A phenylalanine on a helix near the target's N-terminus stands out at this site, with several side chains of the starting binder gathered around its ring. The target is a BPSL0761 family protein from Variovorax, possibly just one domain, and the minibinder meets it with two helices. Every structure and outcome here is computed, and nothing has been measured.

Target: MTTPYERTRAILHTREFLEELQSVQKSPDLPDTLRRRAKALARHYPESWHVHQMHAHMPAFFDPPDSVSGDP

Starting binder: HKKKSKKSKKSKKWLKRAKKIFKDEQEFMKEFAKEYAKLRKEIKKLKKKKKDDDEDEEVEKLEKLLKLMKKYWKGFGDINELIKELMYAAANS

Predicted starting complex, target first:
């Protein structure tokens, strides 16, 4: 079972991971086909403003995106 | 050590992150699917009532949310498949 904090964090971290997969520097041995797939998925994967909208409509299910960006 | 360690560390860090994302996404998708089903039922119920301007506006807002959740659900599924392929590729390298 996950918490609203964990659900919001998972979305934001997954988005960061998709960007990492597109970077040859951060993921040097990734096949180009998977890199292109990560790019295509990132175009449609939730952004912070989408999570904000989902939090506004389902506040018990998602925390606001600002509350989980506490990493320095 | 450094040459092998440097390349190995990037692969290892990347794989650890993929495994954590996979676990978190798997649990999240299950709970998200339950919320999606609840919302679909609520929209059907409101449409059967049919009627004043406030209910039409509420239904429209909920349908927009449902459409957004459906898009995310498909995206979560695609991400999980990508993560499985990444873990498979790392294991076979």
């Amino acid at each position: 079972m996950t918490t609203p904090y964990e659900r919001t964090r998972a979305i934001l971290h997954t988005r960061e991971f998709l960007e990492e997969l597109q970077s040859v520097q951060k993921s040097p041995d990734l096949p180009d086909t998977l890199r292109r797939r990560a790019k295509a998925l990132a175009r449609h994967y939730p952004e912070s403003w989408h999570v904000h909208q989902m939090h506004a409509h389902m506040p018990a299910f998602f925390d606001p995106p600002d509350s989980v960006s506490g990493d320095p | 050590h450094k040459k092998k360690s440097k390349k190995s560390k990037k692969s290892k860090k990347w794989l650890k992150r993929a495994k954590k994302i996979f676990k978190d996404e798997q649990e999240f998708m299950k709970e998200f699917a339950k919320e999606y089903a609840k919302l679909r039922k609520e929209i059907k119920k409101l449409k059967k009532k049919k009627k004043d301007d406030d209910e039409d506006e509420e239904v429209e807002k909920l349908e927009k949310l449902l459409k957004l959740m459906k898009k995310y659900w498909k995206g979560f599924g695609d991400i999980n498949e990508l993560i499985k392929e990444l873990m498979y590729a790392a294991a076979n390298s």

Each mutant is built on the baseline, the best design so far, and compared with it.

L82A shortens a leucine on the binder's second helix that rests against target Ala38 and Leu41. Carrying L82A, the binder is predicted to bind less well than the baseline. The mutant has no reliable placement on the target; presumably a methyl group cannot fill this hydrophobic space. Leucine stays.

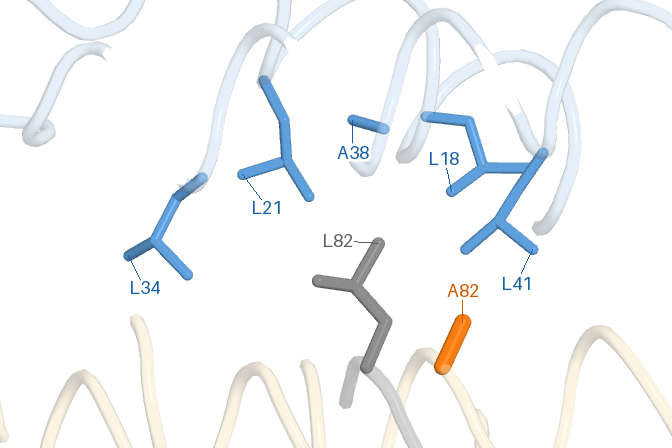
L82A beside target Leu18, Leu21, Leu34, Ala38 and Leu41, with the old side chain gray, the new one orange and target residues blue. These views use one predicted model apiece and draw its polar contacts as dashes; the text follows the consensus of the predictions, so the two can differ.

F32Y adds a hydroxyl to a first-helix ring that touches target Met54, Phe61 and Phe62. F32Y on the target: a large predicted improvement, and the new baseline. Tyrosine keeps both phenylalanines but leaves Met54. Elsewhere, binder Phe76 gains target Pro46, and binder Phe28 loses target Phe61. The hydroxyl shows no hydrogen bond to the target, so the contacts leave the size of the gain unexplained.

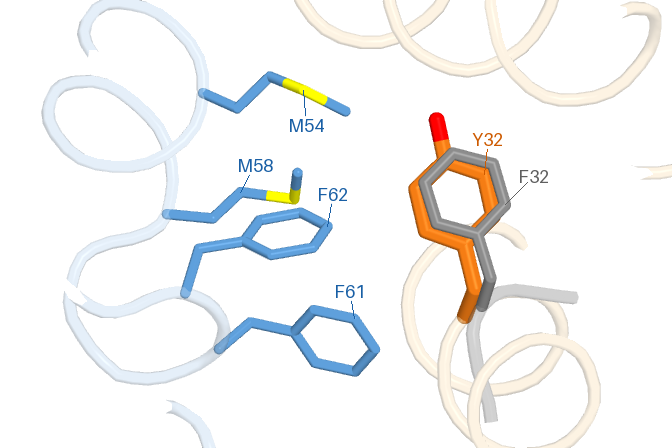
F32Y with target Met54, Met58, Phe61 and Phe62.

I21R+E31P+D78E alters both helices. Binder Ile21 touches target His13, Thr14 and Phe17; binder Glu31 touches target Met1 and Phe61 and pairs with Arg7; binder Asp78 lies against target Leu41. I'd call this mutant a heavy loser for predicted binding, and it is dropped. The new Arg21 and Glu78 keep the old partners, but Pro31 retains only Phe61, and binder Phe76 loses target Ile11 and Pro46. Proline within a helix is a natural suspect, though no substitution is isolated.

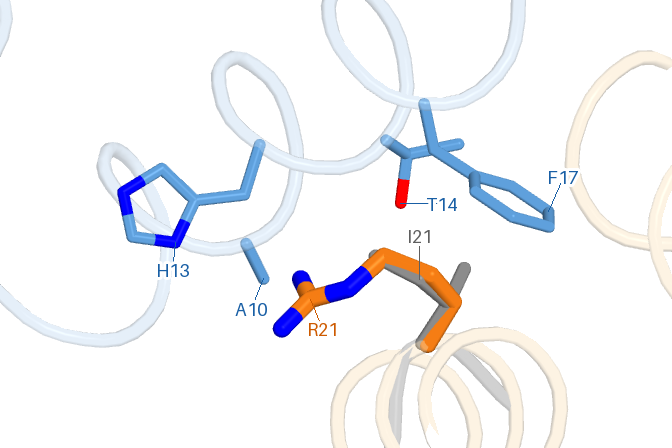
I21R with target Ala10, His13, Thr14 and Phe17.

W14T replaces a first-helix tryptophan that leans on target Leu30. Once W14T is introduced, the modelled interaction weakens sharply, so tryptophan stays. Threonine touches target Phe17 instead, and probably offers too little nonpolar surface to replace an indole.

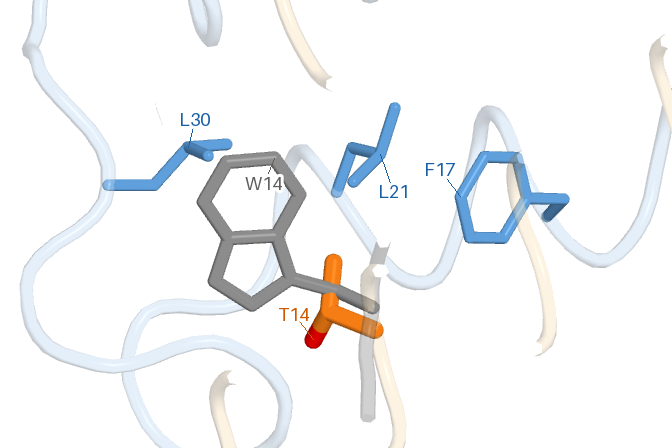
W14T with target Phe17, Leu21 and Leu30.

R17L removes a first-helix arginine that forms salt bridges with target Glu16 and Glu20 and lies along Phe17. For R17L, predicted binding is much lower, and the baseline stands. Leucine keeps only the ring contact, which suggests that charge pairing with this acidic patch matters.

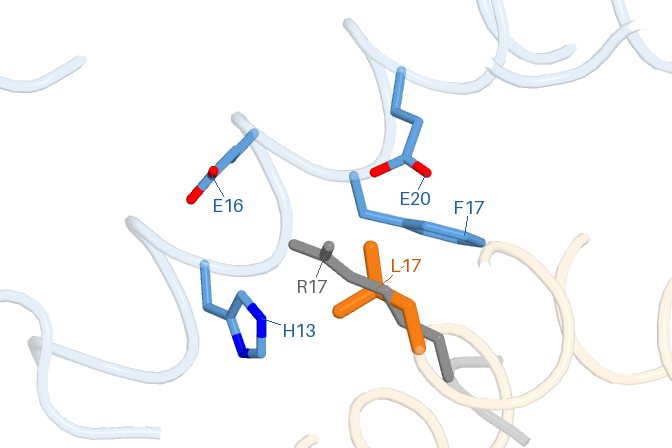
R17L with target His13, Glu16, Phe17 and Glu20.

A18V enlarges a first-helix alanine that sits against target Phe17. Carrying A18V, the binder is greatly impaired in predicted binding, and the mutant is set aside. No dependable complex emerges. A branched side chain may be awkward beside the ring in this particular background, but there are no contacts to confirm that.

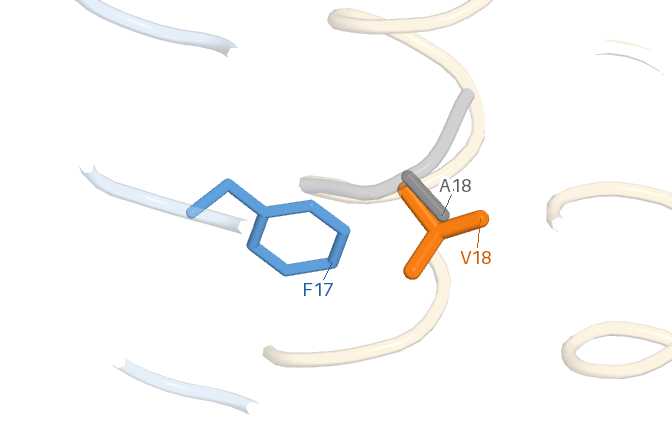
A18V with target Phe17.

L82P returns to the second-helix leucine, which now touches target Leu41. L82P on the target: probable severe impairment, so leucine is kept. The binder's position again becomes uncertain. Proline likely sacrifices the same hydrophobic reach as alanine while also disturbing the helix.

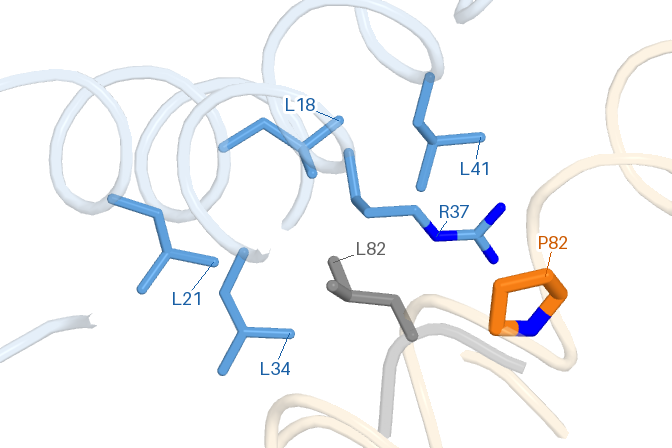
L82P laid onto the earlier design's pose, with target Leu18, Leu21, Leu34, Arg37 and Leu41.

E35D shortens a first-helix glutamate that lies against target Phe61. I'd call E35D a major loser for predicted binding, and it goes no further. The mutant cannot be placed with confidence. Since the charge is unchanged, the cause may be lost reach toward the ring or aspartate's poorer fit in helices.

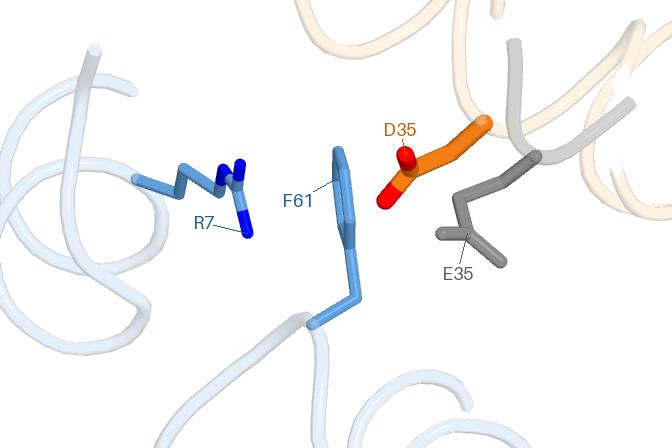
E35D with target Arg7 and Phe61.

E31D shortens the glutamate that touches target Met1 and Phe61 and forms a salt bridge with Arg7. Once E31D is introduced, the computed interaction strengthens, and this becomes the baseline. Aspartate gives up the salt bridge, keeps the other contacts and hydrogen-bonds to both the backbone and side chain of target Thr2. The shorter acid seems well placed to hold the target's N-terminus.

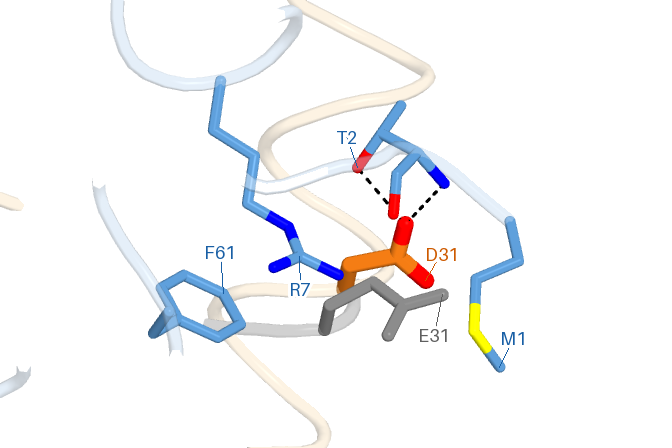
E31D with target Met1, Thr2, Arg7 and Phe61.

K10F puts a ring in place of a first-helix lysine that touches target Pro28. For K10F, expected binding is far lower, so lysine remains. Phenylalanine only grazes target Leu30. Binder Trp14 moves from that leucine to target Phe17, binder Ala18 loses Phe17, and binder Lys20 nears the like-charged target Arg9. The ring may shift the helix while gaining little itself.

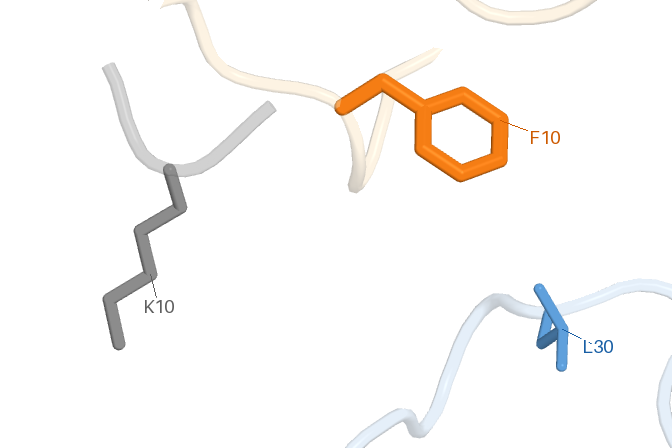
K10F near target Leu30, with the old binder laid onto the new pose.

A18G strips away the methyl group that meets target Phe17. Carrying A18G, the binder is about unchanged in predicted binding, and alanine is retained. Glycine scarcely reaches the ring, while binder Glu25 settles against target Thr14. The methyl contact apparently contributes little.

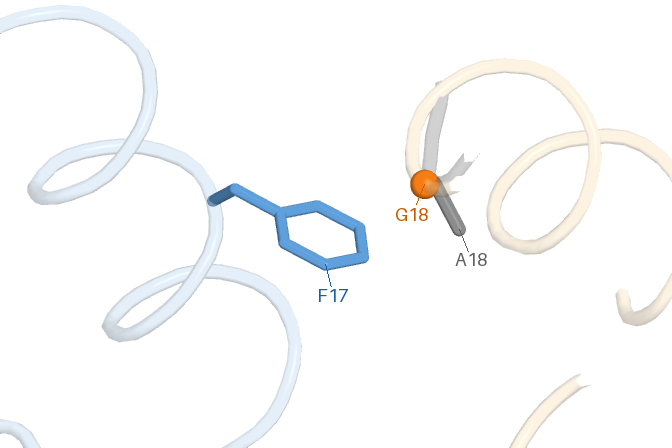
A18G with target Phe17.

I79V trims a second-helix isoleucine nestled among target Thr14, Leu18, Leu41 and Tyr45. I79V on the target: probable improvement, and it joins the baseline. Valine keeps all but Thr14, with which binder Glu25 also loses its hydrogen bond. Binder Phe28, Leu82 and Ile83 gain target Ala10, Arg37 and Phe17, respectively, so the smaller side chain may let its neighbours settle closer.

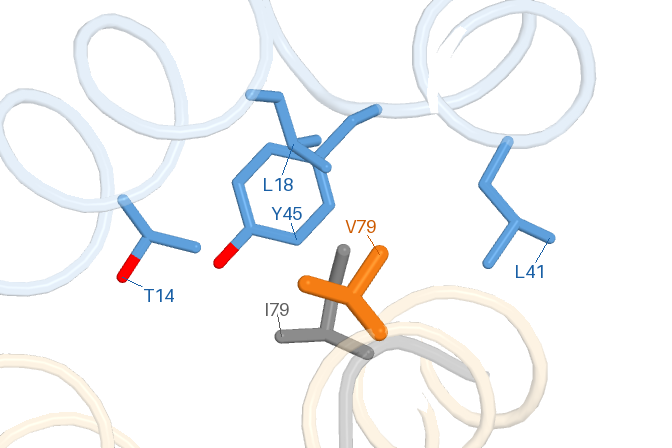
I79V with target Thr14, Leu18, Leu41 and Tyr45.

D31M replaces the aspartate that touches target Met1 and hydrogen-bonds to Thr2. I'd call D31M a loser for predicted binding, and aspartate stays. Methionine touches target Met1 and Phe61 but loses the hydrogen bonds, which supports their being aspartate's advantage.

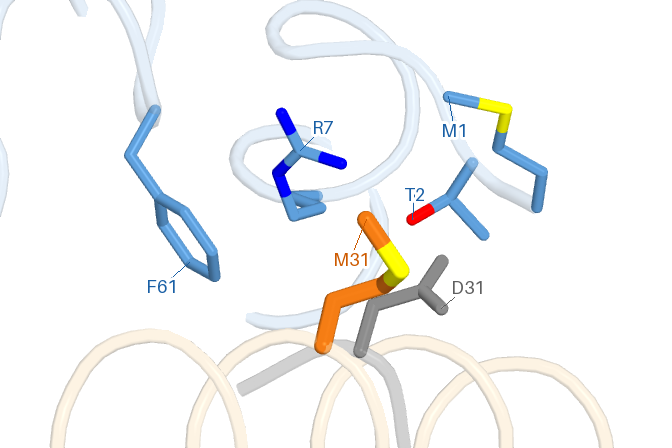
D31M with target Met1, Thr2, Arg7 and Phe61.

K13R swaps a first-helix lysine that has no lasting contact with the target. Once K13R is introduced, the modelled interaction persists essentially unaltered, and the baseline stands. Arginine finds no stable partner either, so exchanging these positive charges probably matters little.

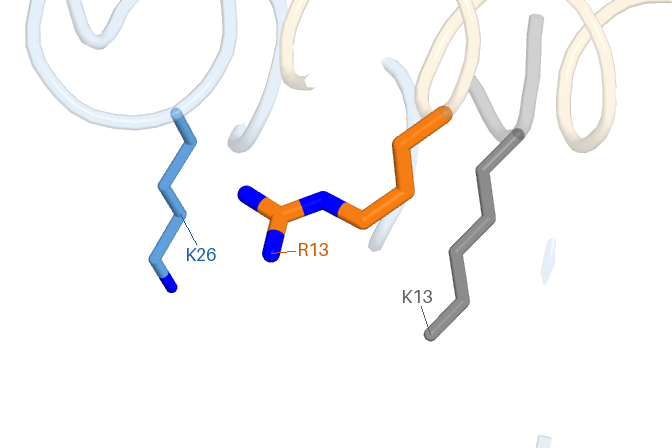
K13R with target Lys26.

Y32M replaces the tyrosine resting against target Phe61 and Phe62. For Y32M, predicted binding is much lower, so tyrosine is kept. Methionine holds only Phe61, and new hydrogen bonds from binder Glu25 and Tyr72 to target Thr14 and His50 do not compensate. A flexible chain probably fits this aromatic patch less well than tyrosine's ring.

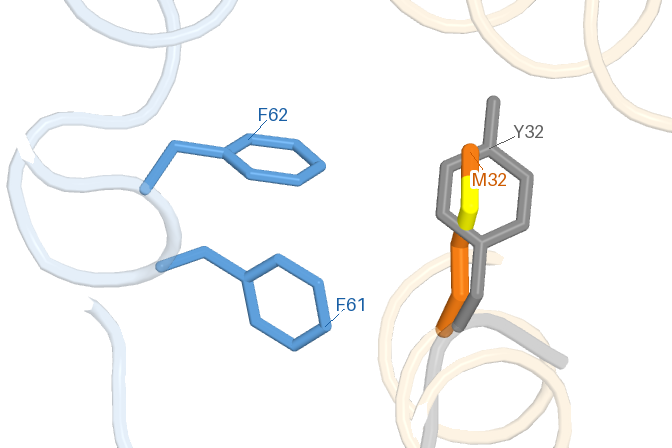
Y32M with target Phe61 and Phe62.

A18V+L65S+Y72W changes the first-helix alanine against target Phe17, a second-helix leucine against target His57 and Met58, and a second-helix tyrosine against target Pro46 and Met54. Carrying all three, the binder is improved in predicted binding and becomes the baseline. Valine touches Phe17, while serine keeps Met58 and hydrogen-bonds to the His57 backbone. Tryptophan keeps the tyrosine's partners and adds target His44, Tyr45 and His50. Its broad ring is a plausible source of the gain, but no mutant isolates it. A18V fared very poorly alone on an earlier baseline, so its effect appears to depend on context.

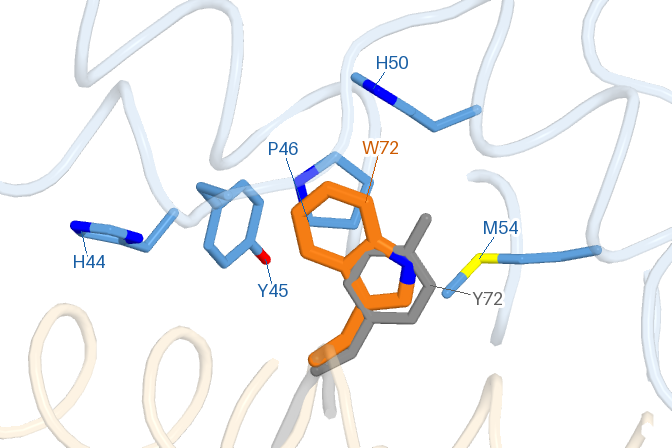
Y72W with target His44, Tyr45, Pro46, His50 and Met54.

The best design overall is A18V+E31D+F32Y+L65S+Y72W+I79V. It is predicted to bind far better than the starting binder, with a confidently modelled interface.

Final binder: HKKKSKKSKKSKKWLKRVKKIFKDEQEFMKDYAKEYAKLRKEIKKLKKKKKDDDEDEEVEKLEKSLKLMKKWWKGFGDVNELIKELMYAAANS

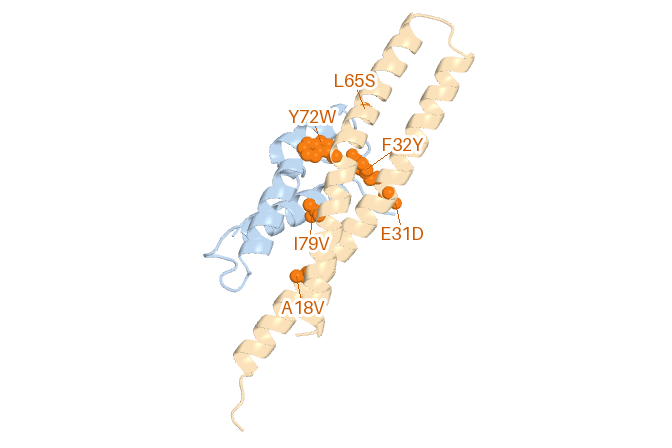
The whole final complex, with the target pale blue, the binder pale orange and side chains that differ from the start as orange spheres.

The predictions favor a largely hydrophobic interface with a few well-placed polar groups. On the first helix, they favor binder Trp14 near target Phe17, Arg17 facing the target's acidic patch at Glu20, and Asp31 hydrogen-bonding to target Thr2. Against target Phe61 and Phe62, they prefer tyrosine at binder position 32 and the longer acid, glutamate, at 35. On the second helix, they favor a compact valine at 79 and a full-length leucine at 82, both meeting target Leu41. Binder Ile21, Phe28, Phe76 and Leu86 add nonpolar contacts, though none is tested alone, and Val18, Ser65 and Trp72 are supported only as a set.

The same predictions argue against shrinking binder positions 14, 35 or 82, removing the charge at 17, placing methionine at 31 or 32, adding a ring at 10, or putting proline into the contacting helices. Extra bulk at 18 calls for caution, since valine is tolerated there only alongside other substitutions.